Our target is a bacterial cytidine deaminase, the enzyme that converts cytidine to uridine. The site lies near its amino terminus, where the opening loop and a helix sit beside a stretch of beta sheet.

Here is the target sequence: MTDFDKQALLDAASAARGSAYAPYSKFRVGAALLARDGRVFLGANVENAAYGSTICAERVALPAAVVAGARDFVALAVVGDGDGPVTPCGACRQVLFEFCPQLIVLAGGADGSSRRYLLGADLLPDGFGPIRLNEGQ

And here is our starting design, a minibinder of 70 residues: SRIRERYMKKNPFYAAILYFYAANYKKSGSIDLLKLFVDNAKQQFPDYSDEQIEKDAKEFIKEVIEEDKQ

Every structure and outcome here is a computational prediction, and none comes from an experiment.

At the outset, the binder's second helix lies across the site. Its Phe13 rests against target Ala16, Ser19 and Leu42, its Ala16 against target Ala12, and its Ile17 against target Leu42, while its Phe20 sits among target Met1, Ala8, Leu9, Leu34 and Val40. Further along, binder Asn24 and Lys27 engage the target's acidic opening loop. The first helix brings Met8 to target Ala15, and the third brings Asn40 and Gln44 to the region around target Arg39.

Each variant carries substitutions in the binder and is compared with the baseline, meaning the best design so far.

We begin with A16F and I17K, and predicted affinity decreases sharply. In the baseline, these second-helix positions meet target Ala12 and Leu42, but the variant cannot be placed reliably. A phenyl ring may be too large for the alanine's space, and lysine brings a charge to a nonpolar surface. Either could be responsible.

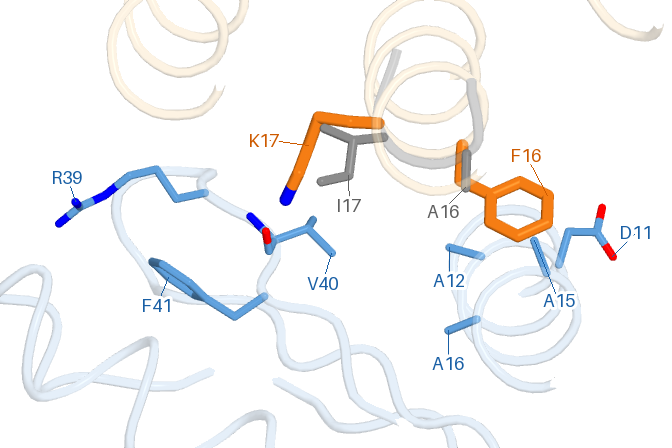
A16F and I17K are laid onto the baseline pose near target Ala12, Ala15 and Val40, with old side chains gray, new ones orange and target residues blue. In every panel, a dashed line is a polar contact in that particular model; the text goes by what most predictions agree on, which may be fewer bonds.

Next come A16G, I17K and F20W, which leave the variant far behind in the prediction, with no dependable binding geometry. Glycine removes the methyl group facing target Ala12 and tends to loosen a helix, lysine again replaces the partner of target Leu42, and tryptophan may overfill the space by target Leu9, Leu34 and Val40.

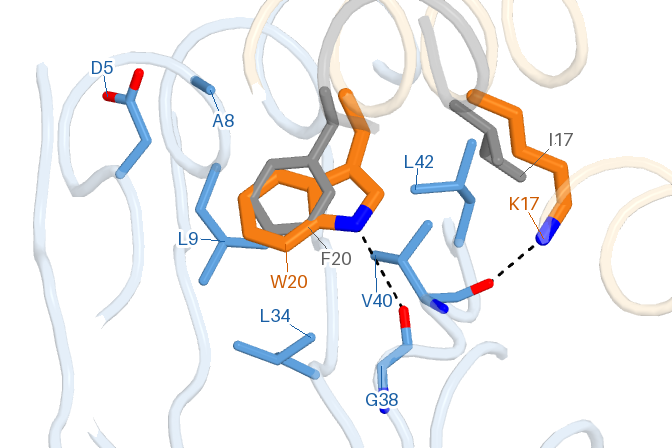
F20W and I17K are shown with target Ala8, Leu9, Leu34, Val40 and Leu42.

With N24H and K27Y, the design is much inferior by the score. Binder Asn24 hydrogen-bonds to the backbone of target Asp5, while Lys27, in the following loop, forms a salt bridge with target Asp3 and a hydrogen bond to the backbone of target Phe4. The variant's placement is uncertain, plausibly because the rings cannot reproduce that polar arrangement.

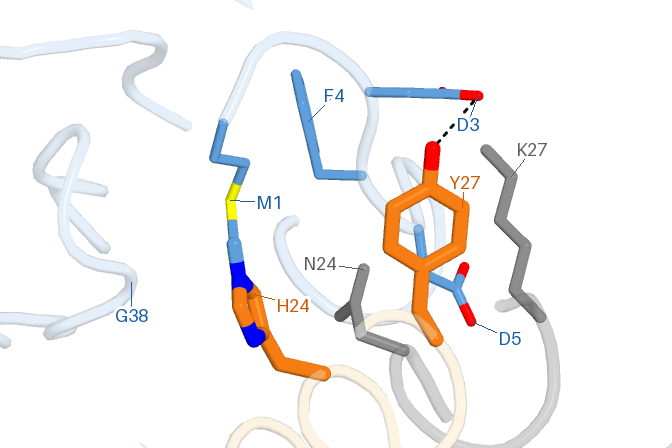
N24H and K27Y appear beside target Asp3, Phe4 and Asp5.

Now take K27M with N40Y. Predicted affinity decreases greatly, and no clear pose emerges. Methionine has roughly lysine's reach but no charge to offer target Asp3. On the third helix, tyrosine replaces a small amide that hydrogen-bonds to the backbone of target Asp37, so the cost could arise in either place.

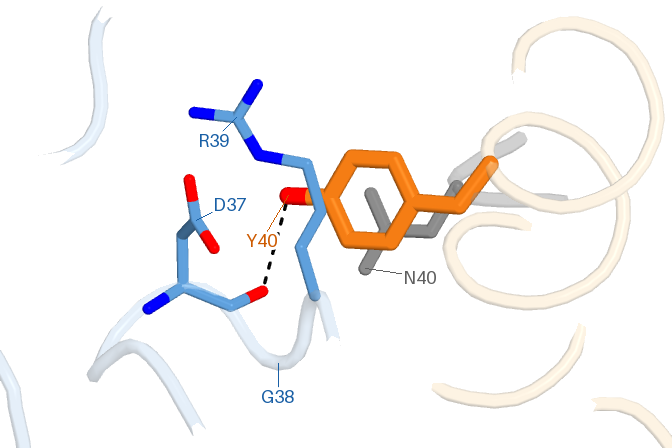
N40Y is shown with target Asp37, Gly38 and Arg39.

The pair A16M and Y21S comes out far behind in the prediction, without a trustworthy complex. Methionine may crowd the close approach to target Ala12. Binder Tyr21 only grazes target Gly38, Arg39 and Val40, though trading its ring for serine could also weaken the second helix.

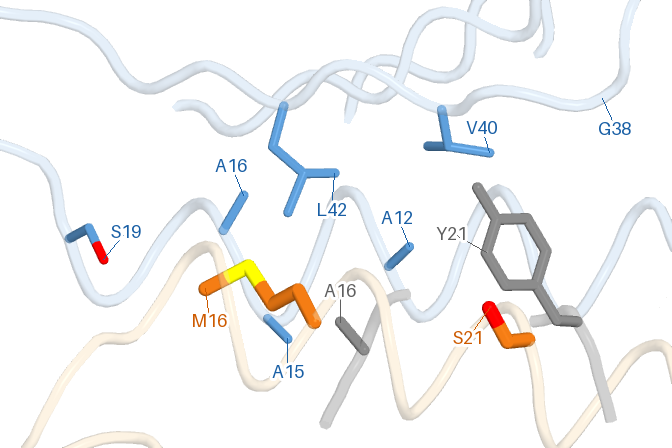
A16M and Y21S are drawn with target Ala12, Ala15, Gly38 and Val40.

What about F13M with L36D? This variant is inferior by the score, though the drop is less severe than the earlier ones. Its pose is also unresolved. Methionine gives up the flat ring lying on target Ala16, Ser19 and Leu42, and the new third-helix aspartate may be repelled by target Asp37, which the leucine just brushes.

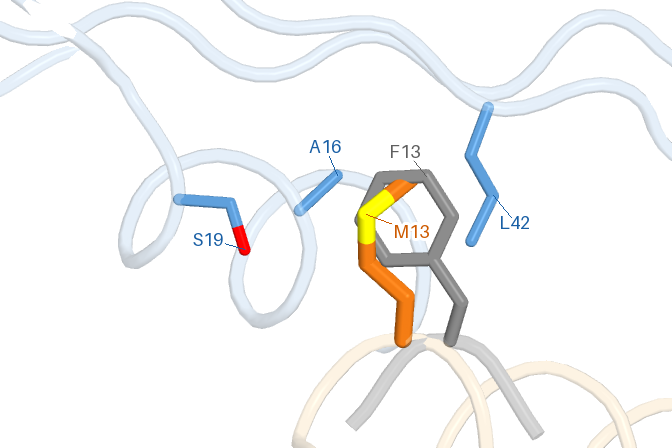
F13M appears with target Ala16, Ser19 and Leu42.

When N24K joins N40D, predicted affinity decreases steeply. The original asparagines both hydrogen-bond to the target's backbone, at Asp5 and Asp37 respectively, and without them the binder has no convincing placement. Lysine may be too long for the first bond, and aspartate lacks the amide's ability to donate a hydrogen bond.

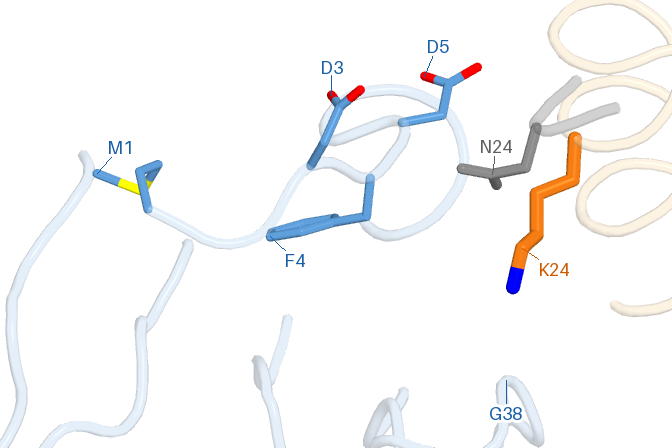
N24K is shown near target Asp3, Phe4 and Asp5.

We turn to Y19M with K27R, which comes out ahead in the prediction. Binder Arg27 keeps the salt bridge to target Asp3 and lies against target Phe4 and Asp5, although lysine's backbone hydrogen bond is absent. Binder Phe37 also gains contact with target Met1. Arginine's broad charged group may suit this acidic loop, but we cannot separate its effect from that of position 19, which has no consistent target contact before or after. Both substitutions enter the baseline.

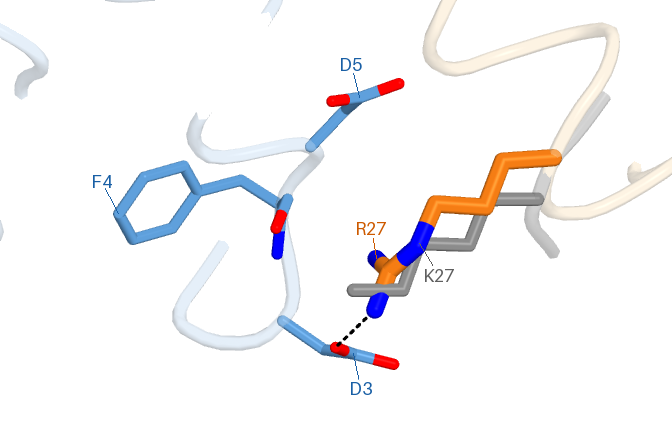
K27R is drawn beside target Asp3, Phe4 and Asp5.

On that baseline, A16M and I17S prove far inferior by the score. Binder Ile17 now covers target Val40 and Leu42, a greasy surface that a small polar serine would probably serve poorly. The variant cannot be positioned with confidence, as with every enlargement of binder Ala16 so far, though each has come with another change.

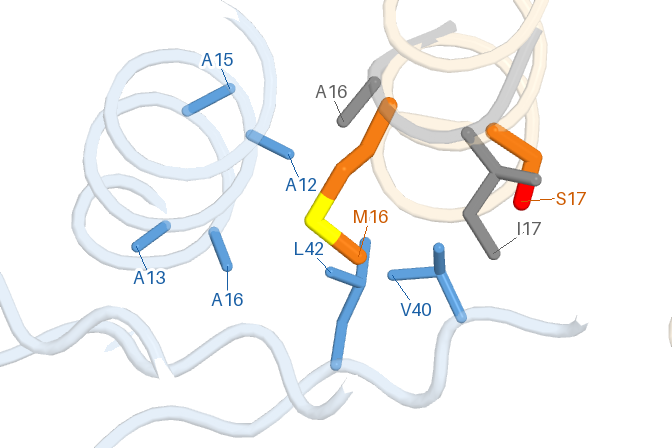
A16M and I17S are laid onto the baseline pose near target Ala12, Val40 and Leu42.

F20I together with L33Q brings a large decrease in predicted affinity, and the pose becomes uncertain. Binder Phe20 spans target Ala8, Leu9, Leu34 and Val40, and a shorter, branched isoleucine probably cannot fill that space. Binder Leu33 only skims target Met1, but glutamine there could affect the third helix's own packing.

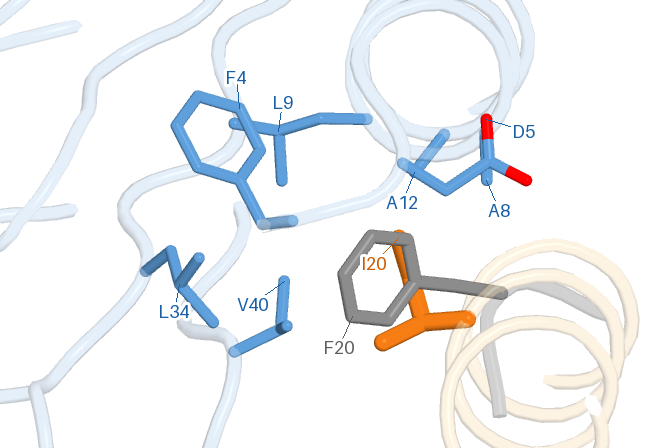
F20I is shown among target Ala8, Leu9, Leu34 and Val40.

The next variant combines F13Q, Y21F and F37Y, and it falls far behind in the prediction, with no settled placement. Glutamine puts a polar amide where a ring covers target Ala16, Ser19, Leu42 and Gly43, which is a plausible cause. The other substitutions remove a hydroxyl near target Val40 and add one near target Met1, and may contribute too.

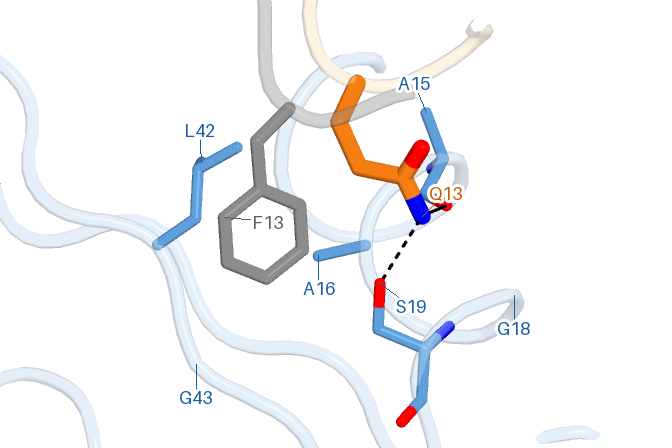
F13Q appears with target Ala16, Ser19, Leu42 and Gly43.

With M8I and L34I, predicted affinity increases. Binder Ile8 touches target Ala15 as methionine did, and position 34 stays off the interface. The differences lie elsewhere: binder Pro12 gains target Gly18 and Ser19, and binder Phe13 reaches target Ala44. Meanwhile, the third helix loses Phe37's contact with target Met1, Asn40's bond to the backbone of target Asp37, and Gln44's packing against target Arg39. This suggests a small shift in how the binder sits, which we cannot assign to either substitution. Both are carried forward.

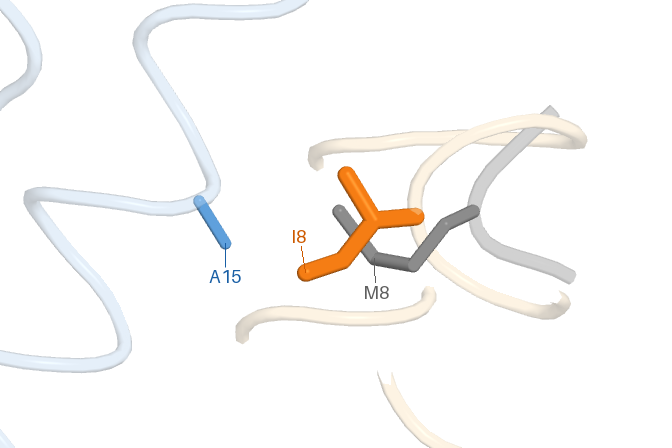
M8I is shown next to target Ala15.

Now consider V64K and K69N, in the fourth helix. The variant is much inferior by the score. Neither position has a persistent target contact, before or after, yet binder Phe20 loses target Phe4, and binder Asn24 loses both its hydrogen bond and its packing at target Asp5. The effect seems indirect, and the contacts do not tell us how it arises.

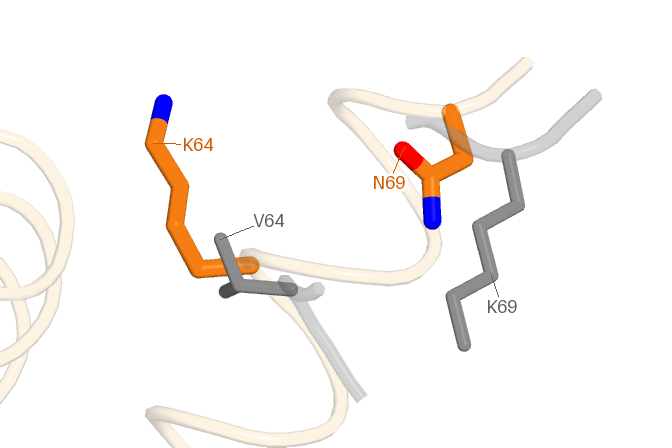
V64K and K69N are shown with no target residue close enough to draw.

R27K, L33F and N40L together leave predicted affinity about unchanged. Arginine in this baseline has a salt bridge to target Asp3 and a hydrogen bond to the backbone of target Phe4, whereas lysine hardly engages the loop. Binder Phe33 keeps the contact with target Met1, Leu40 lies against target Arg39 and now Val40, and binder Tyr21 gains a bond to the backbone of target Val40. These gains may offset the losses, which include binder Gln43's bond to target Arg39. The baseline stays.

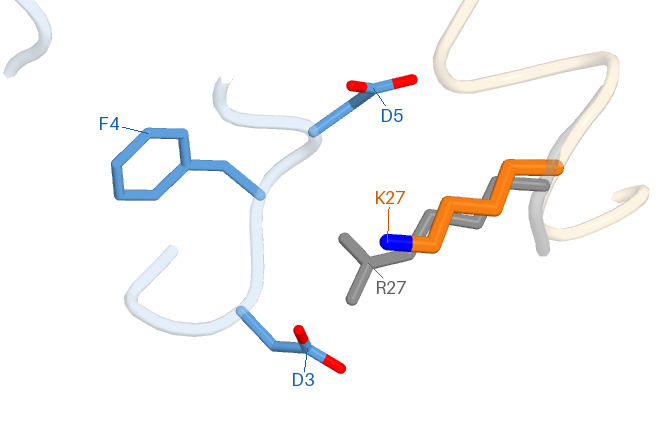
R27K is drawn with target Asp3, Phe4 and Asp5.

F13D paired with N24Q comes out far behind in the prediction. The aspartate hydrogen-bonds to target Ser19 and still touches target Leu42, but gives up target Ala16, Gly43 and Ala44. Nearby, binder Ile8 and Pro12 lose their contacts. Since binder Gln24 still bonds to the target's backbone, at Asp3 and Asp5, the missing ring is the likelier explanation.

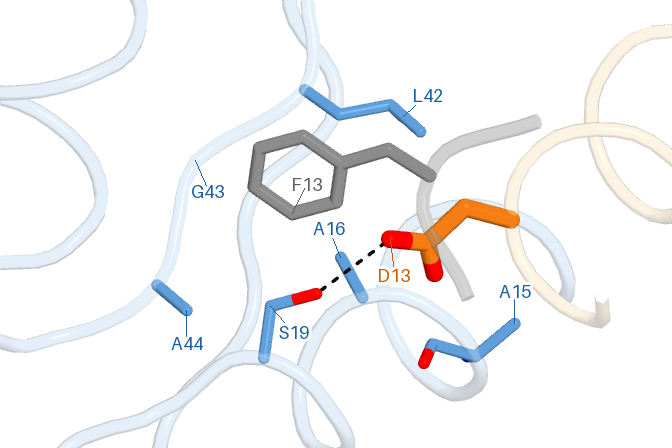
F13D appears among target Ala16, Ser19, Leu42, Gly43 and Ala44.

For I8L with F13I, predicted affinity decreases markedly. Binder Leu8 no longer holds target Ala15, and Ile13 reaches only target Ala16 and Leu42. Binder Pro12 loses its contacts, and binder Ala16 loses target Leu42. Both replacements are hydrophobic, so this end of the interface appears to depend on shape as well.

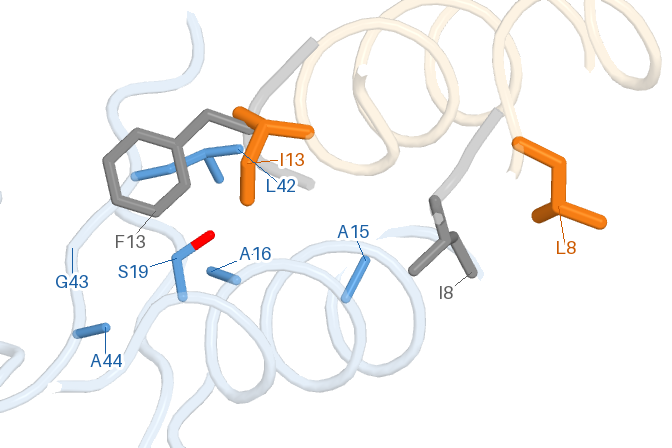
F13I and I8L are shown with target Ala15, Ala16, Ser19 and Leu42.

The combination of F13D, N40L and Q43E is far inferior by the score and yields no reliable pose. Glutamate could in principle pair with target Arg39, to which binder Gln43 hydrogen-bonds, but we see no rescue. N40L has appeared in a neutral variant, so suspicion again falls on putting a charge in place of binder Phe13, although that is not isolated.

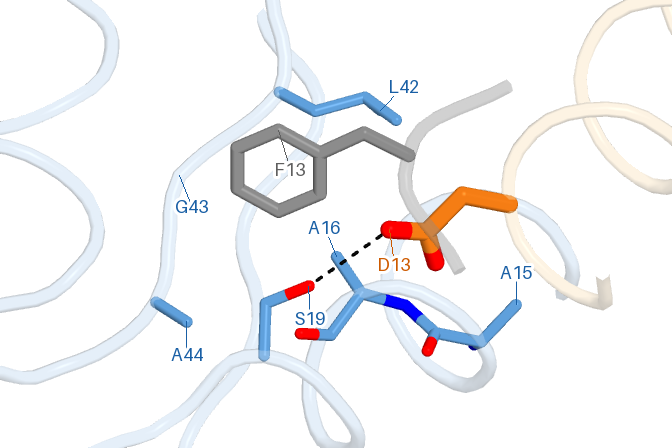
F13D is drawn near target Ala16, Ser19, Leu42 and Ala44.

P12H and A23L, at opposite ends of the second helix, put the design far behind in the prediction. Histidine keeps proline's contact with target Gly18 but loses target Ser19. Leucine packs against target Ala8, which alanine scarcely reaches, while binder Met19 loses a contact it now has with target Ala15. Perhaps the added bulk keeps the helix from lying flat.

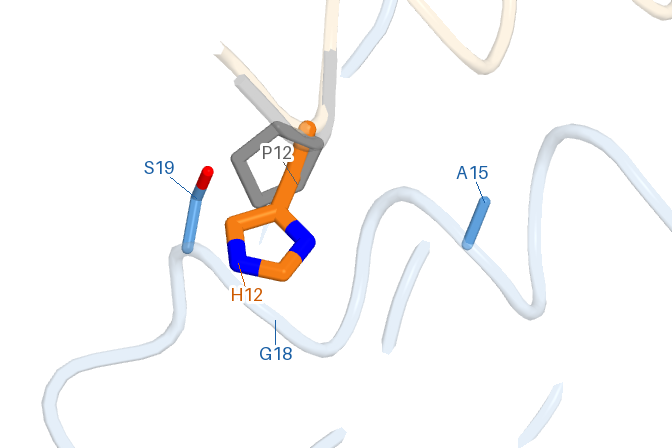
P12H appears beside target Ala15, Gly18 and Ser19.

With A23G, F37A and V64K, predicted affinity increases. Glycine, like alanine, only brushes target Asp5 and Ala8, and the other two positions make no regular target contact. Elsewhere, binder Ile17 and Tyr21 gain packing against target Val40, and binder Arg27 adds a salt bridge to target Asp5. Smaller side chains may let the binder settle closer, but that is an inference. We also learn that V64K, part of an earlier large loss, is tolerated in this setting. All three substitutions are kept.

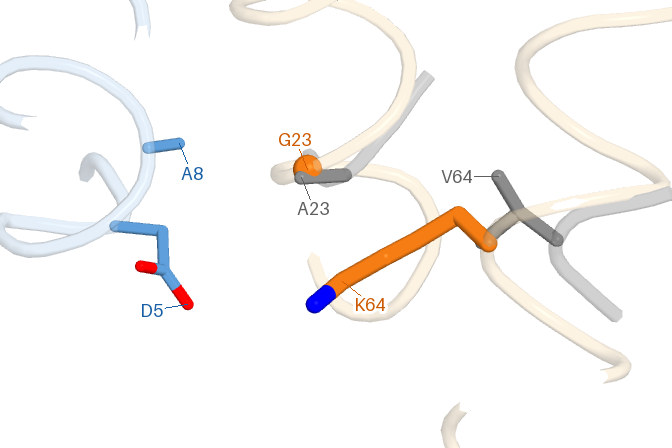
A23G and V64K are shown with target Asp5 and Ala8.

That variant is the best overall, and it comes out far ahead of the starting design in the prediction, with a confidently modelled interface. It carries M8I, Y19M, A23G, K27R, L34I, F37A and V64K.

Here is its sequence: SRIRERYIKKNPFYAAILMFYAGNYKRSGSIDLIKLAVDNAKQQFPDYSDEQIEKDAKEFIKEKIEEDKQ

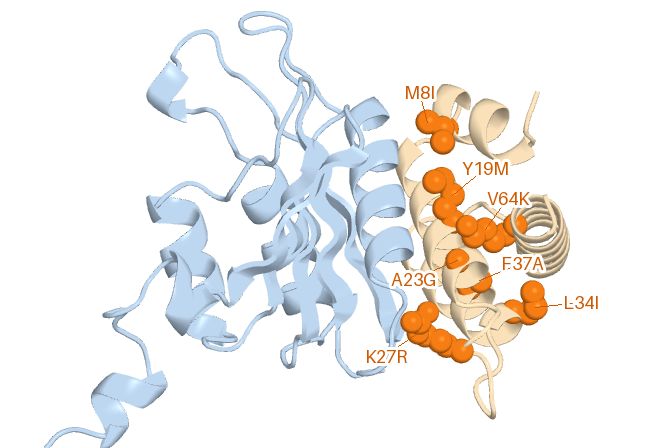
The whole final complex has the target in pale blue and the binder in pale orange, with side chains that differ from the start as orange spheres.

So what does this target want? The substitutions all came in groups, so we are reading patterns. Above all, the predictions favor a helix anchored by two phenylalanines. Binder Phe13 covers target Ala16, Ser19 and Leu42 through Ala44, and binder Phe20 fills the hydrophobic patch around target Leu9, Leu34 and Val40. Between them, the favored binder has a small Ala16 facing target Ala12 and a nonpolar Ile17 over target Val40 and Leu42. Its Ile8, Pro12, Met19 and Tyr21 pack around the edges, and position 23 stays small.

Around that core, the predictions favor polar groups matched to the target's charges and exposed backbone. Binder Arg27 pairs with target Asp3 and Asp5, and binder Asn24 bonds to the backbone of the same loop. On the third helix, the amides of Asn40 and Gln44 bond to the backbone of target Val40 and that of Gln43 to target Arg39, although a variant with leucine at 40 and lysine at 27 holds level.

What the predictions disfavor are variants that replace either phenylalanine, even with another hydrophobic residue, that add bulk at binder positions 12, 16 or 23, that make position 17 polar, or that remove the positive charge at 27. And positions away from the interface deserve attention, because changes there can also move predicted affinity a long way.